# A helical minibinder against a bacterial DUF559 domain-containing protein

The surface that the binder covers on this bacterial DUF559 domain-containing protein consists of a helix and its neighbouring loops. It mixes acidic side chains with a patch of nonpolar and aromatic ones.

Target sequence: MSLRGDSLYFPYNPALVARAKILRKNMTSTERKLWFEYLRQFPLKVYRQRPIDHYIVDFFCPKLKLVIEVDGETHFIDEAQEYDRVRSEILQGYGLKILRFTNDEVLQNFSAVCTSIEENLPF

Starting 88-residue binder: MSKLEELKLKMEGLVRIIEFNENNIKEEKQIIKNKEEFVKNNPGKVTQKYLQELPMHKVFLEQHKEYLKEAKVNYVKTAKEYEKVAAQ

Here is the predicted structure of the unmutated complex.
């Protein structure tokens, strides 16, 4: 018997699927580092560039209700900052926890990033 | 985007969150009811896994109720802010 978290279902806009596929093929170097060096081998399934609601999240672990994002863009676009605040509120309203790391944290302090993510495991 | 557009997007998202939690509350209530009936009607046949799942669904139910309450409060607050900004 599966738990409620096993449904893995959150509503999403189907129009985002094509864009999500493009983003998976064009991950930033920082996202690629986090994925290939850590998240791909994570004990629980992690999806890359997953549509949720009207948004695409960088990494998503359904069992943990955990979104992981590498922040590389908000400092350059004021409109993006307002959108990002609403986005965070909506995602959190679904019960999702959001972990955000800067590009520098992933590149310069990788082990601490991995530890922060690992702390969310029930083990 | 304008402040009004931001608030409108937030209200629309809160409606989706409300609906999501309402649906999950209904689902969890049905799951709990079915499991409680099974336990009552099948004494001695209940596995340890089954006994562990019931409290978990009760926790999920309470979480959805909490998120629903918060989303409704946030909707009202956001709608009031929208009216205030629109009047400027």

At the start, the binder's first helix makes most of the contact. Its Lys10 forms a salt bridge with target Glu89, and its Arg16 pairs with target Asp53 and hydrogen bonds to His54. Binder Ile17 rests on target Ile90, Gly93 and Tyr94, and binder Phe20 on target Phe10, Pro11 and Tyr94.

All structures and binding changes here come from a computational model that judges predicted interfaces, and none is measured. Each design is made from, and compared with, the best so far, called the parent.

## 1. Gly13→Ala and Arg16→Gln

As long as Gly13→Ala and Arg16→Gln are included together, the binder is predicted to fall far behind the parent. Binder Gly13 only grazes target Ile90, while Arg16 engages target Asp53 and His54. Glutamine cannot supply the charge for a salt bridge, and alanine adds a methyl group close to the target. No reliable pose emerges, and neither edit can be blamed alone.

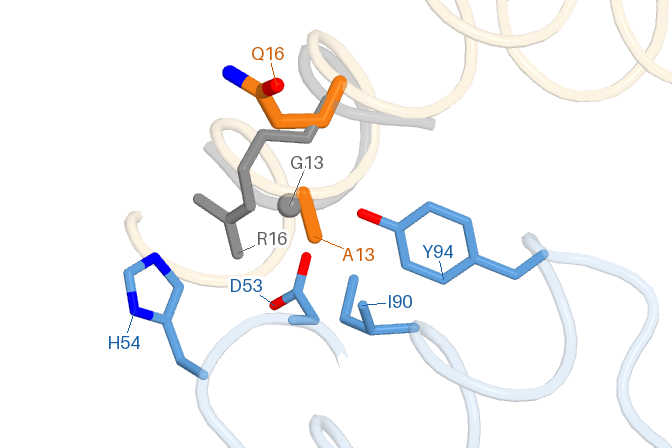
Gly13→Ala and Arg16→Gln are laid onto the parent's pose, with old side chains gray, new ones orange, and target Asp53, His54, Ile90 and Tyr94 blue. Dashes in these pictures mark polar contacts in a single prediction; a bond that most other predictions lack is treated as absent in the text.

## 2. Arg16→Val

Summary for Arg16→Val: a large predicted setback. The model cannot place this binder with confidence. Valine is short and nonpolar, so it presumably cannot replace arginine's bonds to target Asp53 and His54.

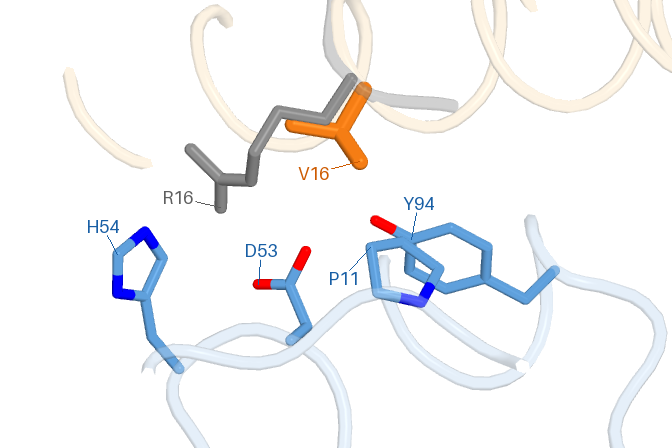
Arg16→Val is overlaid on the parent's pose beside target Pro11, Asp53, His54 and Tyr94.

## 3. Arg16→Trp

Relative to the parent, Arg16→Trp is expected to bind far worse. Again there is no dependable pose. Tryptophan offers bulk and a hydrogen bond donor but no charge, which suggests that the site by target Asp53 calls for a long, positive side chain.

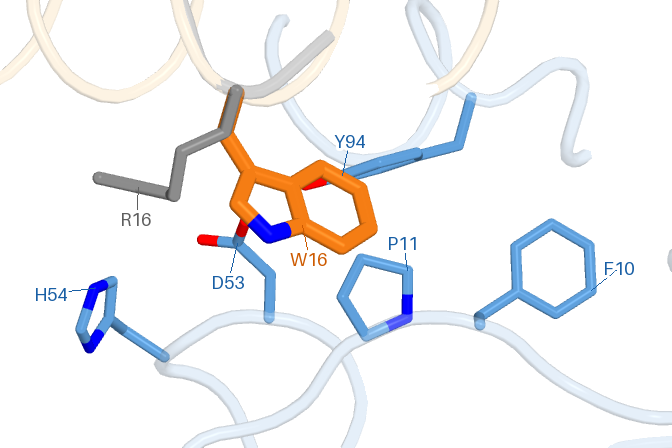
Arg16→Trp is overlaid on the parent's pose near target Phe10, Pro11, Asp53, His54 and Tyr94.

## 4. Glu28→Val

With Glu28→Val included, the binder is predicted to outbind the parent by a wide margin. Glu28, farther along the first helix, has no lasting target contact, whereas valine settles against target Gly5. The pose shifts, bringing binder Ile31 onto target Arg4 and binder Phe20 onto target Ser7, while binder Met1 gains a backbone hydrogen bond to target Glu82. A compact nonpolar group may let the target's N-terminal loop lie closer. The edit is carried forward.

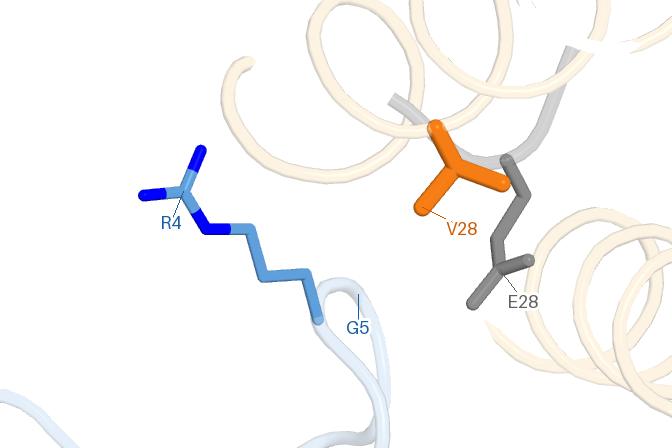
Glu28→Val is shown with target Arg4 and Gly5.

## 5. Gly13→Arg

Summary for Gly13→Arg: a setback in the model. Where glycine just brushes target Ile90, arginine lies against both Val86 and Ile90, but the binder adopts a different pose. The long side chain may not fit the original arrangement of the helices, so added local contact need not help the whole interface.

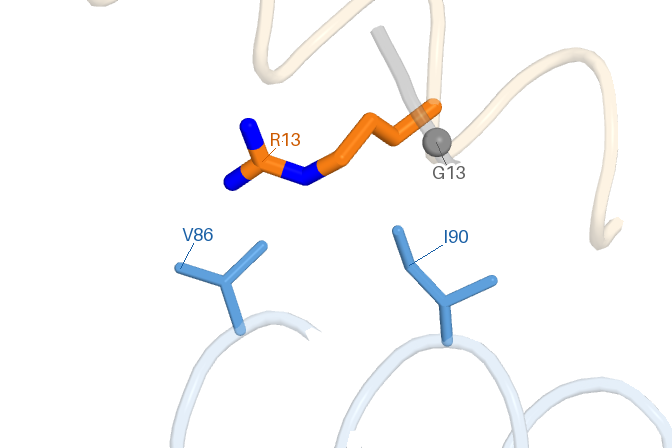
Gly13→Arg is shown with target Val86 and Ile90.

## 6. Glu6→Phe

Relative to the parent, Glu6→Phe is computed to bind far worse. Glu6, early in the first helix, pairs with target Arg85 and touches Val86. Phenylalanine instead meets target Glu79, Glu82 and Tyr83, and the pose shifts. Binder Asn21 gains a hydrogen bond to the backbone of target Gly93, but binder Met1 loses its hold on target Glu82 and Tyr83, and binder Arg16 its packing against target Asp53. The rearrangement may cost more than the ring provides.

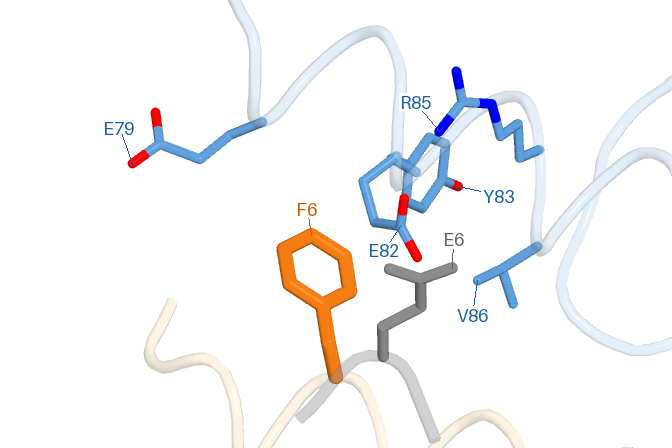
Glu6→Phe is shown with target Glu79, Glu82, Tyr83, Arg85 and Val86.

## 7. Lys10→Asn

As long as it carries Lys10→Asn, the binder is expected to trail the parent badly. Lysine lies along target Glu89 and forms a salt bridge with it. The variant has no trustworthy pose, plausibly because asparagine lacks both the reach and the charge.

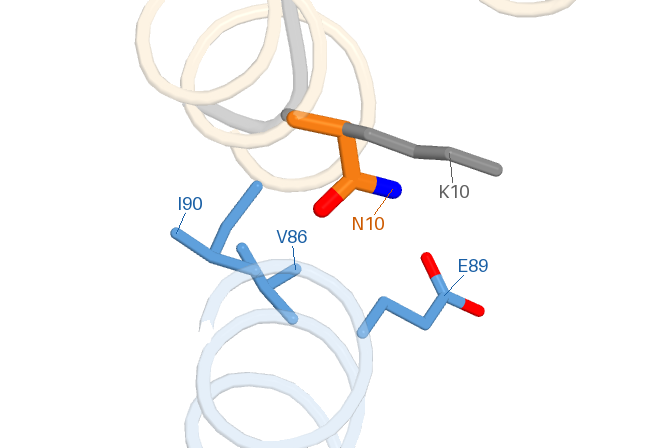
Lys10→Asn is overlaid on the parent's pose beside target Val86, Glu89 and Ile90.

## 8. Glu27→Asn

Summary for Glu27→Asn: a major predicted setback. Binder Glu27 makes only a glancing contact with target Arg4, yet the variant cannot be placed reliably. Lost attraction between opposite charges may contribute, but so faint a contact does not explain the size of the effect.

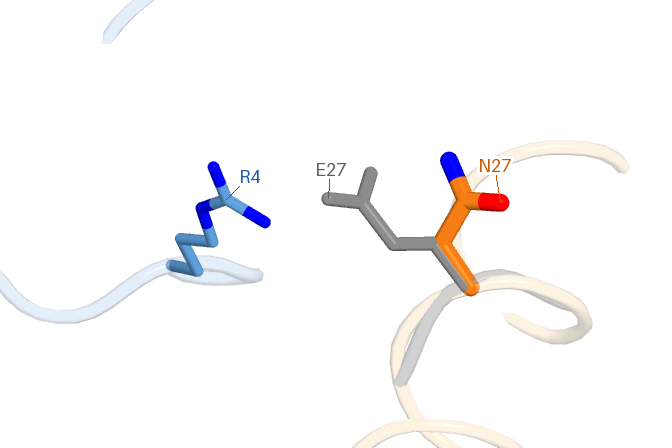
Glu27→Asn is overlaid on the parent's pose beside target Arg4.

## 9. Ile17→Asp

Compared with the parent, Ile17→Asp is predicted to bind much more weakly. Isoleucine covers target Ile90, Gly93 and Tyr94, and with aspartate no convincing pose remains. Burying a carboxylate on this largely nonpolar patch would probably strip away its water with little compensation.

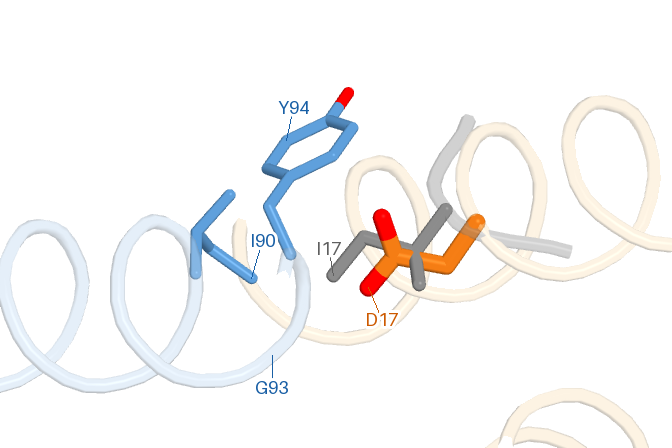
Ile17→Asp is overlaid on the parent's pose against target Ile90, Gly93 and Tyr94.

## 10. Asn21→His

With Asn21→His in place, the binder is expected to outbind the parent. Asn21, a helical turn beyond binder Ile17, has no persistent target partner. Histidine hydrogen bonds to the backbone of target Gly93 and leans on Tyr94. A polar ring seems well suited to this helix end, where exposed backbone adjoins an aromatic side chain. The gain comes despite lost contacts elsewhere, including binder Phe20 with target Ser7. His21 joins Val28 in the parent.

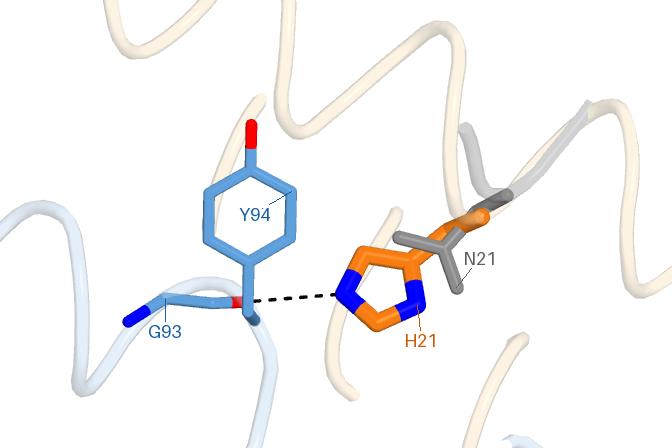
Asn21→His is shown with target Gly93 and Tyr94.

## 11. Ser2→Thr

Summary for Ser2→Thr: a neutral change in predicted binding. Ser2, in the binder's opening loop, hardly reaches target Glu82, and threonine has no consistent contact. Binder Glu6 no longer sits close to the like charge of target Glu82, but without evident benefit. The edit is not kept.

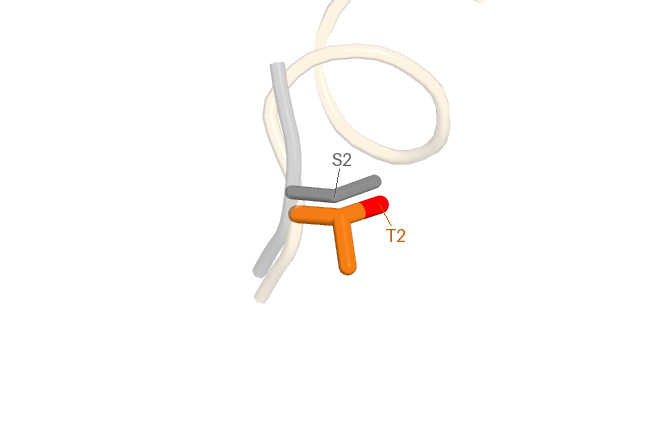
Ser2→Thr is shown with no target residue near enough to draw.

## 12. Ile17→Trp

Relative to the parent, Ile17→Trp binds far worse in the model. Isoleucine's fit against target Ile90, Gly93 and Tyr94 gives way to an uncertain pose. Tryptophan is hydrophobic but much larger, so this site appears to constrain size as well as polarity.

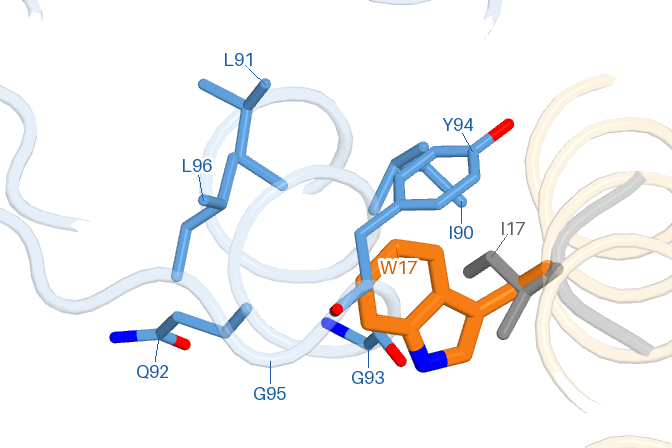
Ile17→Trp is overlaid on the parent's pose among target residues Ile90 through Leu96.

## 13. Phe20→Ala

As long as Phe20→Ala is included, the binder is predicted to underperform the parent greatly. Alanine still touches target Pro11 and Tyr94 but no longer reaches Phe10. Binder Asn24 picks up packing and a hydrogen bond with target Tyr9, while binder Glu6 loses packing against target Glu82. The phenyl ring probably fills a space between the target's loop and helix that a methyl group cannot.

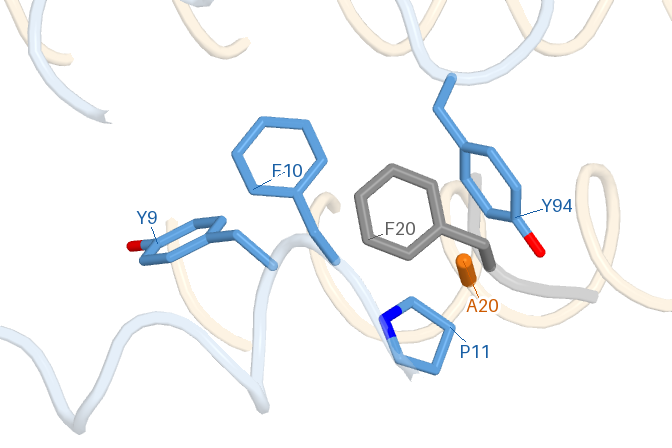
Phe20→Ala is shown with target Tyr9, Phe10, Pro11 and Tyr94.

## 14. Val28→Gln and Val39→Ile

Summary for Val28→Gln with Val39→Ile: a neutral change, as computed. In this parent Val28 has no stable target contact, and glutamine adds a hydrogen bond to target Asp6. Binder position 39 has no steady partner with either side chain. Position 28 therefore seems to tolerate an uncharged polar residue, although that edit is not tested alone. Neither edit is retained.

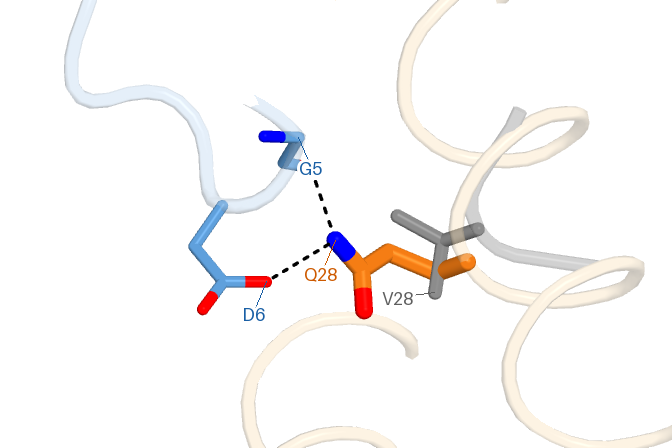
Val28→Gln is shown with target Gly5 and Asp6.

## 15. Glu6→Tyr

Relative to the parent, Glu6→Tyr is predicted to bind about the same. Tyrosine keeps the packing against target Glu82 and Val86, while removing both the salt bridge to target Arg85 and the like charge near Glu82. These effects may cancel. Binder Phe20 regains target Ser7, and binder His57 bonds to the backbone of target Arg4. Phenylalanine fares far worse here on an earlier parent, so ring size alone is an unlikely explanation for that loss. The parent is unchanged.

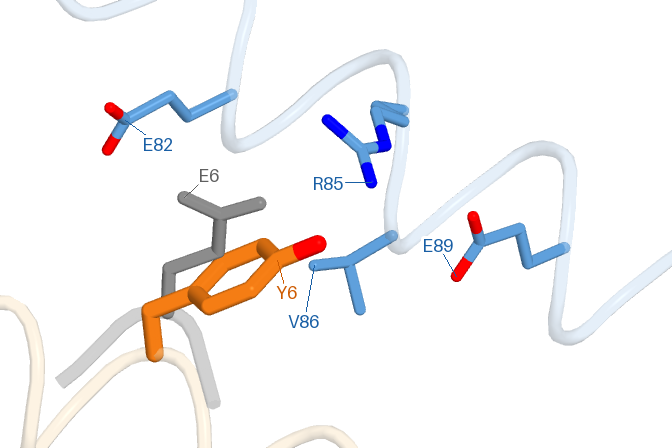
Glu6→Tyr is shown with target Glu82, Arg85, Val86 and Glu89.

## 16. Ser2→Thr and Pro55→Ala

With Ser2→Thr and Pro55→Ala included, the binder is expected to track the parent closely. Binder position 2 gives up its faint contact with target Glu82, and position 55, in the second helix, has no regular target contact before or after. The pose shifts without apparent advantage, and both edits are dropped.

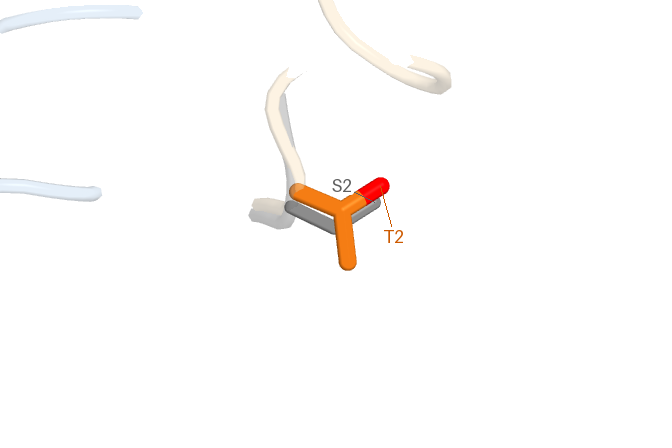
Ser2→Thr appears alone, as no target residue lies close enough to draw.

## 17. Glu6→Ile and Asn34→Asp

Summary for Glu6→Ile with Asn34→Asp: a predicted improvement. Isoleucine rests on target Glu82 without charge repulsion, giving up glutamate's contacts with target Arg85 and Val86. Binder Lys10 now covers that valine, binder Phe20 reaches target Ser7, and binder His57 hydrogen bonds to the backbone of target Arg4, though binder Met1 leaves target Tyr83.

Binder position 34 makes no sustained target contact in either form. Relief of repulsion at position 6 is a plausible contribution, but tyrosine also removes that charge without a gain, and neither edit is isolated. Both are carried forward.

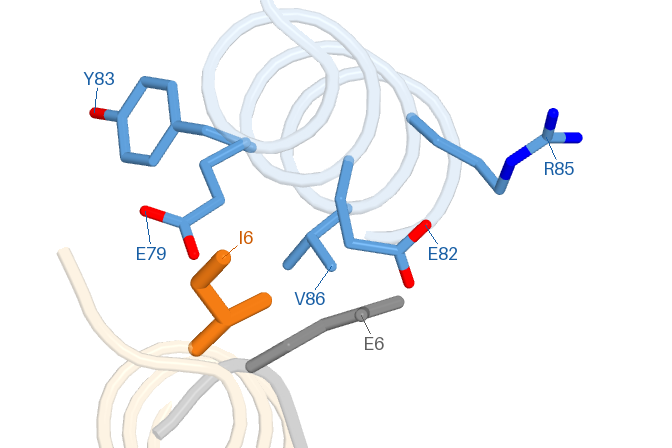
Glu6→Ile is shown with target Glu79, Glu82, Tyr83, Arg85 and Val86.

## 18. Ile6→Gln and Ile17→Leu

Relative to the parent, the design with Ile6→Gln and Ile17→Leu is modelled as binding worse. Glutamine only skims target Glu79 and Glu82, loosening the packing at binder position 6. Leucine keeps isoleucine's partners, target Ile90, Gly93 and Tyr94, and binder Leu14 gains contact with target Ile90. The loss could reflect the looser packing, leucine's different branching, or both.

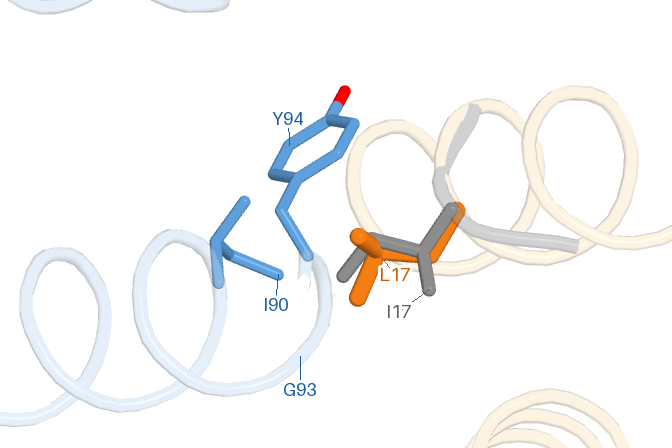
Ile17→Leu is shown with target Ile90, Gly93 and Tyr94.

## 19. Phe20→Asn

As long as Phe20→Asn is present, the binder is predicted to underperform the parent. Phenylalanine spans target Ser7, Phe10, Pro11 and Tyr94, whereas asparagine retains only Tyr94. Binder Val28 also loses target Gly5, and binder Glu53 and Met56 lose target Leu3. The ring may help seat the whole N-terminal loop of the target. The parent stands.

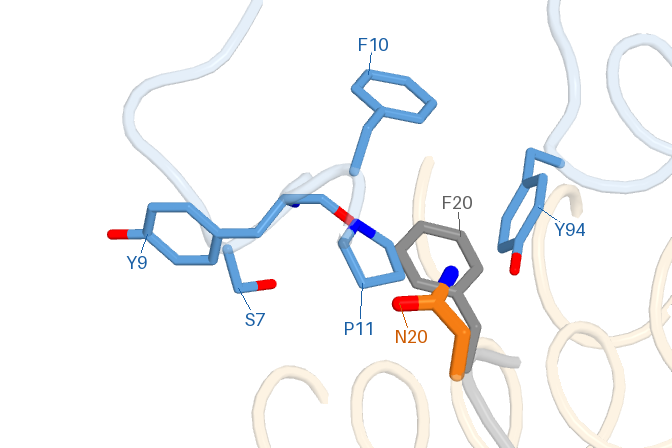
Phe20→Asn is shown with target Ser7, Tyr9, Phe10, Pro11 and Tyr94.

## What this target wants from a binder

The best overall is design 17, which carries Glu6→Ile, Asn21→His, Glu28→Val and Asn34→Asp. It is predicted to bind far better than the starting design, with a confidently modelled interface.

Final sequence: MSKLEILKLKMEGLVRIIEFHENNIKEVKQIIKDKEEFVKNNPGKVTQKYLQELPMHKVFLEQHKEYLKEAKVNYVKTAKEYEKVAAQ

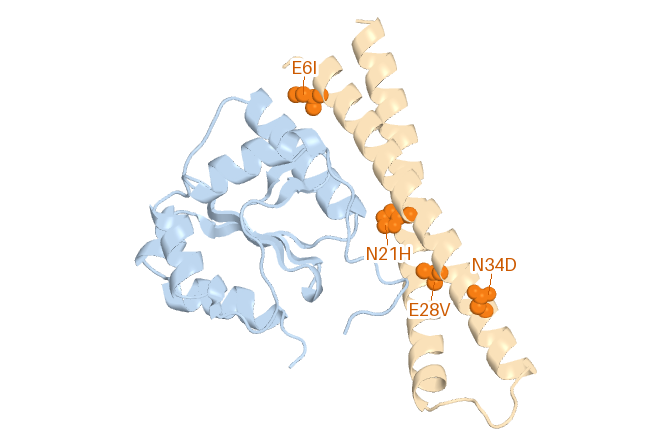
The final complex shows the target in pale blue and the binder in pale orange, with side chains that differ from the start as orange spheres.

The predictions favor a binder helix with a nonpolar centre: a medium aliphatic side chain, Ile17, on target Ile90, Gly93 and Tyr94, and an aromatic ring, Phe20, against target Phe10, Pro11 and Tyr94. Beside these they favor long positive side chains, with binder Lys10 facing target Glu89 and binder Arg16 facing target Asp53, and a polar ring, binder His21, at the backbone of target Gly93.

Along the target's N-terminal loop, they favor an acidic binder residue at position 27 opposite target Arg4, and an uncharged one at position 28. The binder's second helix also touches this loop through Glu53, Met56, His57 and Phe60, although no edit tests those residues. Isoleucine at binder position 6 is favored in combination with Asp34.

The predictions argue against removing the binder's charges at positions 10, 16 and 27, putting aspartate or tryptophan at 17, or shrinking the side chain at 20. They also disfavor arginine at 13 and phenylalanine at 6, both of which make new local contacts while moving the binder out of its pose.